Redesigning a minibinder for a bacterial DRTGG domain-containing protein

Target sequence: MKLSEVIDVIDGKVLCCTDLLDKEVKFGFSSDLMSDVLTLRDDDILLITGLANVQSVRTAELSDINAIVLVRNKVATQAMIDMATDADIMIITTKHSMFKASGLLFGKGLSPIY

Starting binder: NNDDEEFDRVYLRAFENPEFMAIYRAIARIKRLLRHRPNDPALRRRREQLLAELFDLVMALFEAARQ

Modelled complex:
């Protein structure tokens, strides 16, 4: 699933790194526990979270994740956007809750890790 | 569960720890080098080593906080 398709599926808004629209993701992971994200080993993960701060970006960077969905219309801080831009991580916001965003993406073929 | 949430708090607080931050910054430098040399196996191995050290440090901080 290309990130351009992810955006369409969740009615998303891109905040940075629009040059990544053609990048593909295979897996979705929905969590607000960043230490769980740190343990993930798969490539091409889309992180779906309500944590709109630099810690989500730092964790994504460590786990080699290139895309974050912020749910419930969470507002990303400028610090988060700047750090994500420097790390080549796209931030997408959506109005949907974590469950709805995850369900829409799962229904379109995004795979779970577990 | 309380252990998972406590581990998460320890991980997030580790960004205030100078030893953790030194490892984190070293990983970031290697990722920047990998943008230019993505097929360099020594850089990939070094990144993996540093990630393991970072995780071990968080585990050690977590165990210390429980005592």
């Amino acid at each position: 699933m290309k990130l351009s398709e992810v955006i369409d599926v969740i009615d998303g808004k891109v905040l940075c790194c629009t040059d990544l629209l053609d990048k593909e993701v295979k897996f979705g992971f929905s969590s607000d526990l960043m230490s769980d994200v740190l343990t993930l080993r798969d490539d091409d993960i889309l992180l779906i979270t309500g944590l709109a701060n630099v810690q989500s970006v730092r964790t994504a960077e460590l786990s080699d994740i290139n895309a974050i969905v912020l749910v419930r219309n969470k507002v990303a801080t400028q610090a988060m956007i700047d750090m994500a831009t420097d790390a080549d991580i796209m931030i997408i916001t959506t109005k949907h809750s974590m469950f709805k965003a995850s369900g829409l993406l799962f229904g379109k073929g995004l795979s779970p890790i577990y | 569960n309380n252990d998972d949430e406590e581990f998460d708090r320890v991980y997030l607080r580790a960004f205030e720890n100078p030893e953790f931050m030194a490892i984190y910054r070293a990983i970031a430098r290697i990722k920047r080098l990998l943008r230019h040399r993505p097929n360099d196996p020594a850089l990939r191995r070094r990144r993996e080593q540093l990630l393991a050290e970072l995780f071990d440090l968080v585990m050690a901080l977590f165990e210390a906080a429980r005592q």

All structures and binding effects here are computed rather than measured, and they may be mistaken.

1. The first mutant combines D8Q and R35Y, and its predicted affinity is lower than the starting design's. In helix 1, Q8 preserves the aspartate's hydrogen bonds to target M34 and S35, though nearby binder L12 loses its hold on target M34 and Q55. In helix 2, Y35 gives up the arginine's salt bridge to target D88 and its hydrogen bond to the D86 backbone. Either mutation could be responsible, and the starting design remains the current lead.

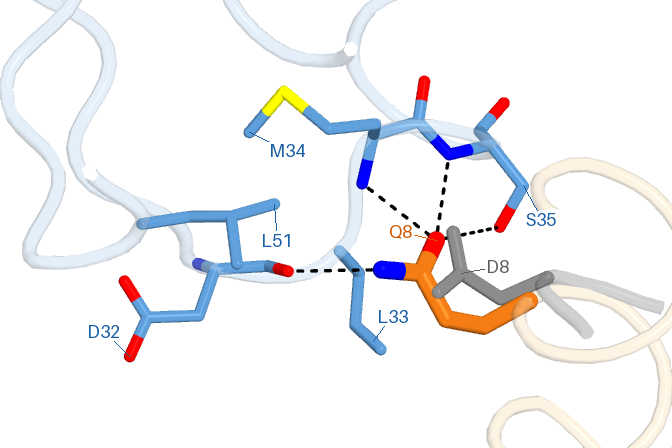
D8Q beside target D32, L33, M34 and S35, with the old side chain in gray, the new one in orange and target residues in blue. These views use one predicted model apiece and draw its polar contacts as dashes; the discussion ignores those that don't recur across predictions.

2. With Y11L, predicted affinity is much lower. The helix 1 tyrosine nestles against target M34, S35, L38 and T59, and hydrogen-bonds to T59. Leucine is shorter and has no hydroxyl, and the mutant cannot be placed on the target with confidence, which suggests that Y11 is an anchor.

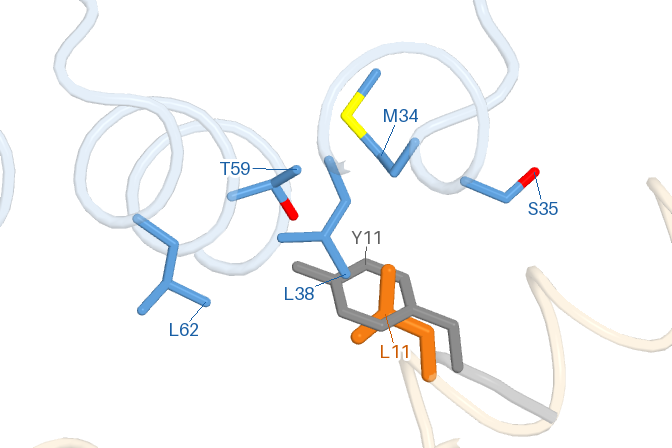
Y11L with target M34, S35, L38 and T59.

3. L12H, F15H and Y24K together give a far lower predicted affinity. The original residues lie against target M34, Q55, R58 and L62. Their replacements come with a different binding pose, in which H12 grazes target M83 while H15 and K24 both engage target E61. The new polar contacts apparently cannot make up for so much lost hydrophobic surface.

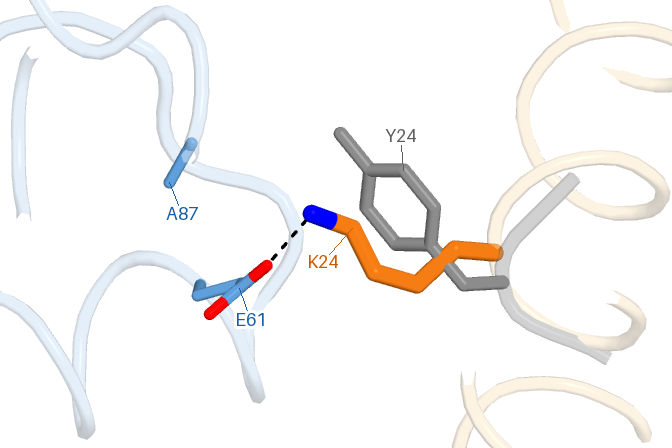
Y24K near target E61 and A87, with the old binder superimposed on the new pose.

4. Predicted affinity is higher with F7L. Phenylalanine and leucine both rest against target S35 from helix 1, so the contacts do not explain the gain. This mutant becomes the current lead.

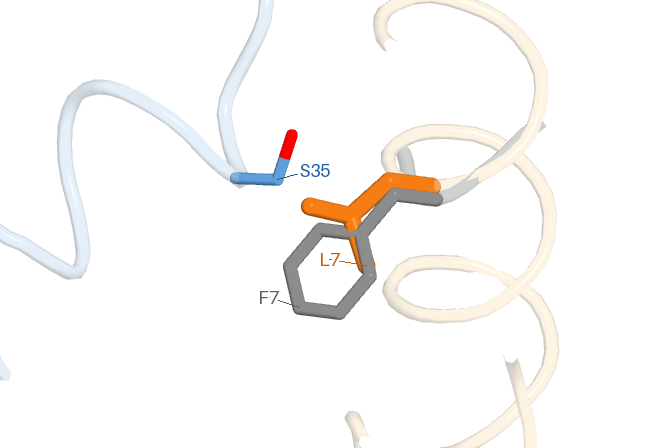
F7L next to target S35.

5. Pairing D8E with L12P leaves predicted affinity far lower than the current lead's. E8 maintains the hydrogen bonds to the target backbone at M34 and S35, but P12 only brushes target Q55, where leucine was in contact with both M34 and Q55. Proline also lacks the amide hydrogen that a helix relies on, making it the likelier culprit.

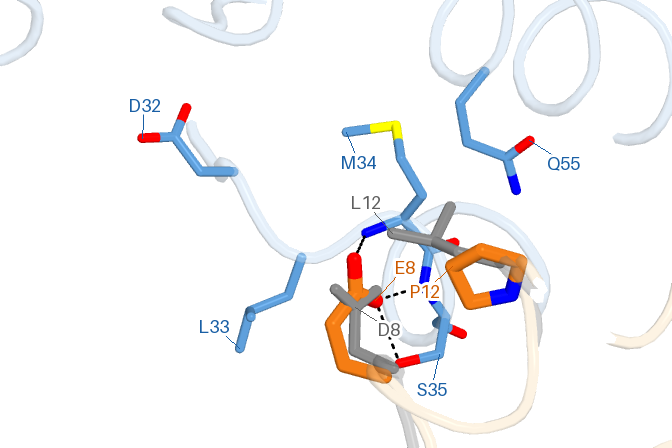
D8E and L12P with target L33, M34, S35 and Q55.

6. For D8W, L12M and R47N, predicted affinity comes out lower. W8 still touches target L33 but no longer hydrogen-bonds to the M34 and S35 backbone. M12 keeps leucine's packing, without its backbone hydrogen bond to target Q55. In helix 3, N47 drops the arginine's bond to the backbone of target L62. Each mutation sacrifices a polar contact, so none can be singled out.

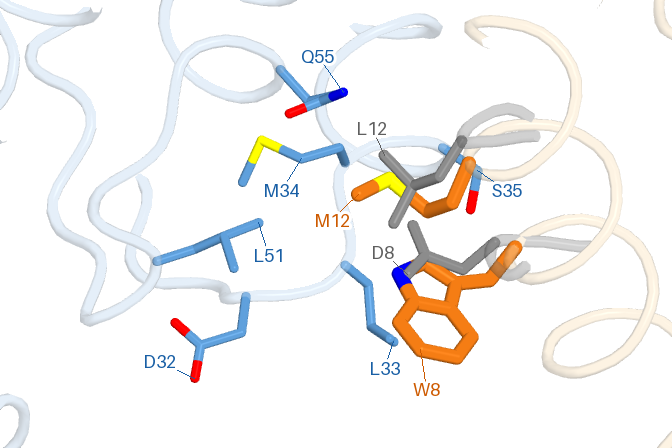
D8W and L12M with target L33, M34, S35 and Q55.

7. Y11L returns alongside I27W and R47Y, and predicted affinity is lower. L11 reaches target M34 and L38 but not S35 or T59. In helix 2, W27 adds target E61 to isoleucine's contact with L62, while Y47 finds no lasting partner. The drop is milder than for Y11L alone, perhaps because the tryptophan compensates, although the two mutants have different parents.

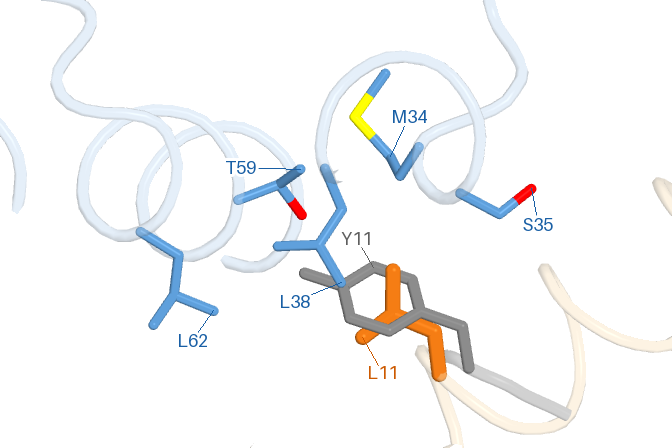
Y11L among target M34, L38, T59 and L62.

8. Y11Q sends predicted affinity sharply lower, and no reliable pose emerges. Glutamine can form hydrogen bonds, but it lacks the broad ring that tyrosine sets against target M34 and L38. Polarity alone does not seem to be enough here.

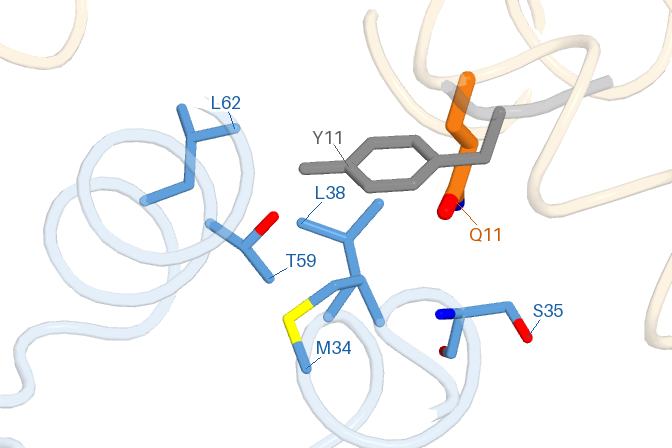
Y11Q with target M34, S35, L38 and T59.

9. K31L leaves predicted affinity essentially unchanged. This helix 2 position trades a salt bridge with target D64 for packing against target E61. The salt bridge is either dispensable or offset by the new contact, and the current lead keeps its lysine.

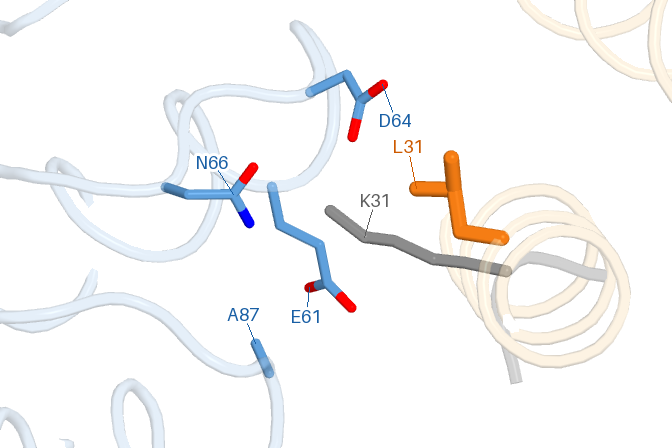
K31L near target E61 and D64.

10. The mutant with L7K and Y11V has a much lower predicted affinity. K7 only skims target S35, where leucine sat more snugly. V11 still meets target M34, S35 and L38 but loses all contact with T59, hydrogen bond included. Given the earlier results at position 11, the missing tyrosine is the main suspect.

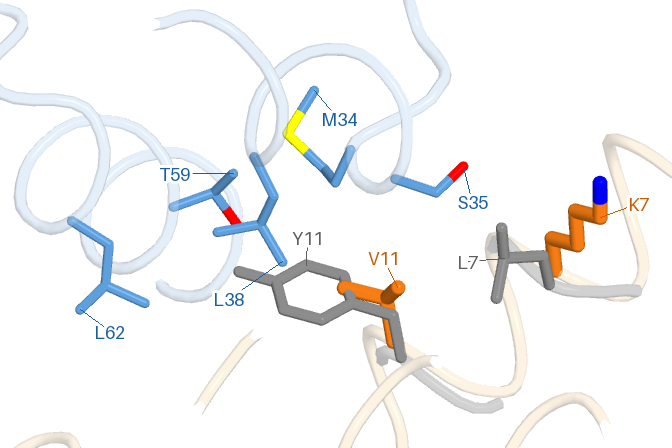
L7K and Y11V with target M34, S35, L38 and T59.

11. On its own, L12M makes little difference to predicted affinity and is not kept. Methionine covers target M34 and Q55 as leucine does, though the backbone hydrogen bond to Q55 disappears. Hydrophobic packing seems to matter more than that bond, and mutant 6 probably suffered from its other mutations.

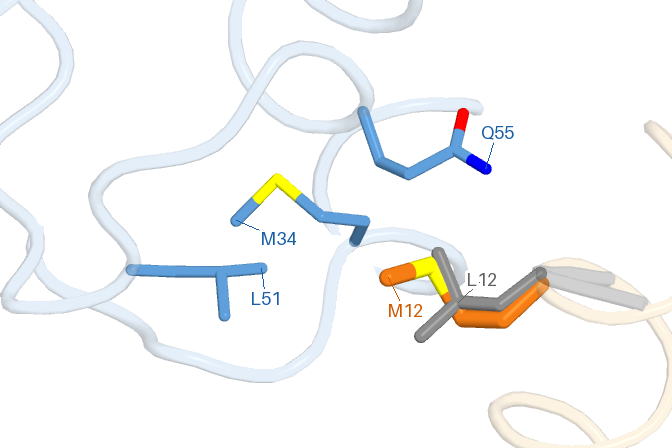
L12M against target M34 and Q55.

12. Predicted affinity is far lower with D8R. Aspartate accepts hydrogen bonds from the target backbone at M34 and S35, whereas arginine hovers at the edge of D32 and L33. Binder L12 also comes away from target M34 and Q55. A long, positive hydrogen-bond donor is likely a poor match for backbone NH groups, which need an acceptor.

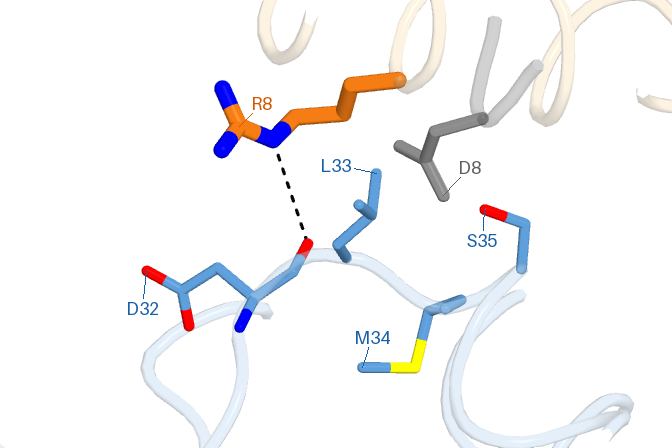
D8R beside target D32, L33, M34 and S35.

13. L7K alone has about the same predicted affinity as the current lead, which stays in place. Lysine makes only glancing contact with target S35, yet losing leucine's packing costs little. That points more firmly to Y11V as the problem in mutant 10.

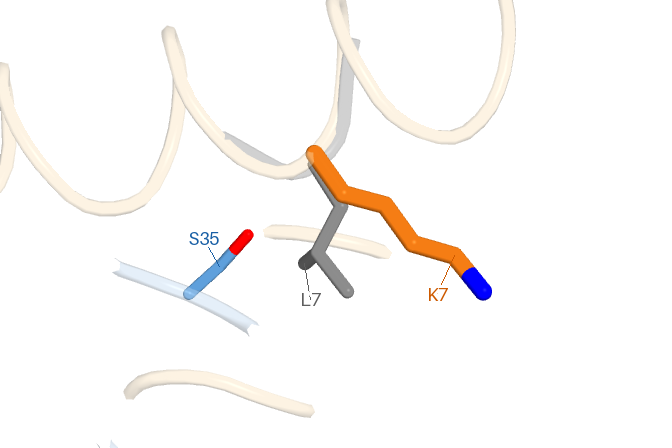
L7K next to target S35.

14. With D8N and A28S, predicted affinity is higher. N8 retains the contact with target L33 and the hydrogen bonds to the M34 and S35 backbone, and its own backbone now bonds to S35. In helix 2, A28 hardly reached target E61, but serine's hydroxyl forms a hydrogen bond with it. Both changes look helpful, though their effects cannot be separated, and both enter the current lead.

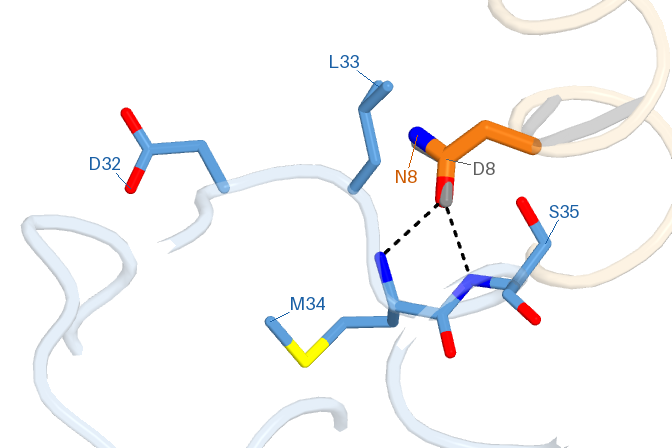
D8N beside target D32, L33, M34 and S35.

15. D4R brings no real change in predicted affinity. Near the start of helix 1, aspartate lightly touches target L33 and S35, while arginine leans on L33 and forms a salt bridge with target D36. Competition from water may limit what that bridge is worth. The current lead is unchanged.

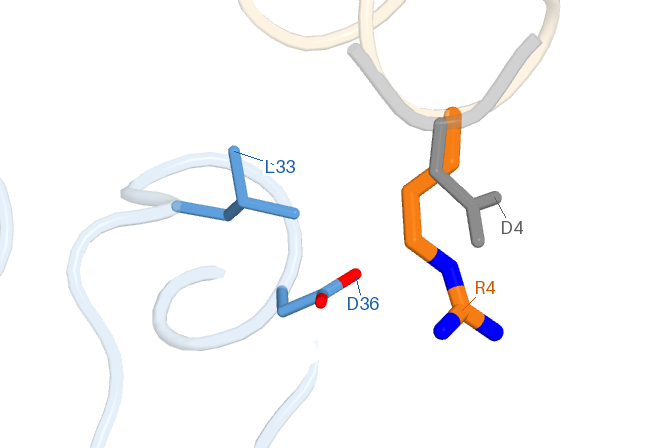
D4R with target L33 and D36.

16. Combining D4R with N17D and V58L yields a higher predicted affinity. R4 again pairs with target D36. Binder position 17, in a loop, has no stable target contact before or after, and L58 in helix 3 just reaches target L38, which valine did not. Since D4R alone was neutral, the gain presumably involves the other mutations, but the contacts do not show how. All three are kept.

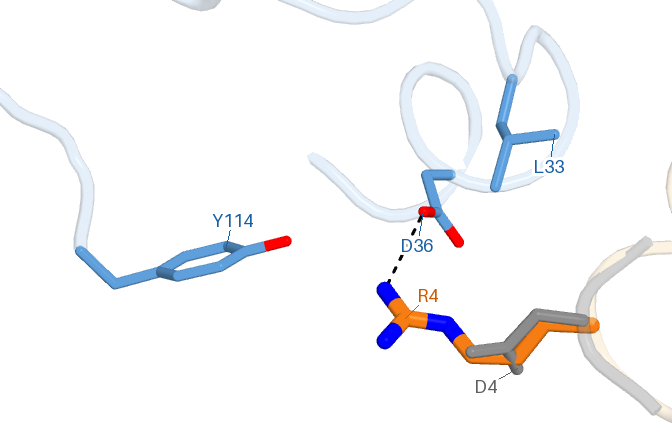
D4R with target L33, D36 and Y114.

Mutant 16 is the best design overall. It carries D4R, F7L, D8N, N17D, A28S and V58L, with a confidently modelled interface and a far higher predicted affinity than the start.

Final binder: NNDREELNRVYLRAFEDPEFMAIYRAISRIKRLLRHRPNDPALRRRREQLLAELFDLLMALFEAARQ

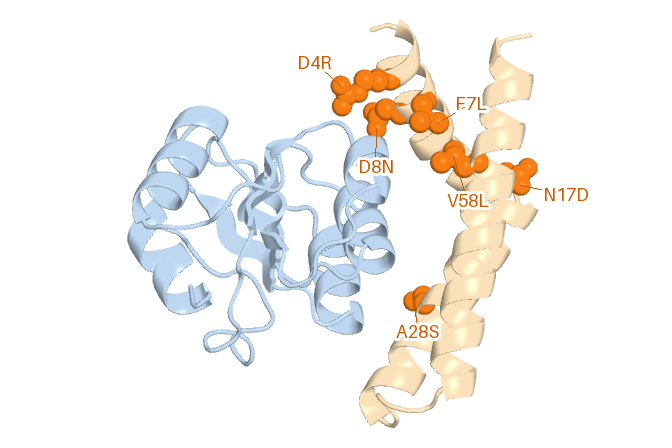
The final complex, with the target in pale blue, the binder in pale orange and the mutated side chains as orange spheres.

For this target, the predictions favor a binder anchored by helix 1. Position 11 calls for tyrosine, whose ring covers target M34, S35 and L38 while it hydrogen-bonds to T59. Position 8 suits a compact acceptor, asparagine or aspartate, facing the target backbone at M34 and S35. Position 12 takes leucine or methionine against target M34 and Q55, and position 7 does better with leucine than phenylalanine but also tolerates lysine.

Further along, the favored designs keep binder F15 and Y24 against target R58, and binder Y24, I27 and L54 around target L62. Binder Y24 and S28 hydrogen-bond to target E61. Positive side chains at binder positions 4, 31, 35 and 47 meet target D36, D64 and D88, though the salt bridges at 4 and 31 show little predicted benefit individually.

The predictions argue most clearly against leucine, valine or glutamine at position 11 and arginine at position 8. Proline at 12, and making positions 12, 15 and 24 more polar all at once, also look best avoided.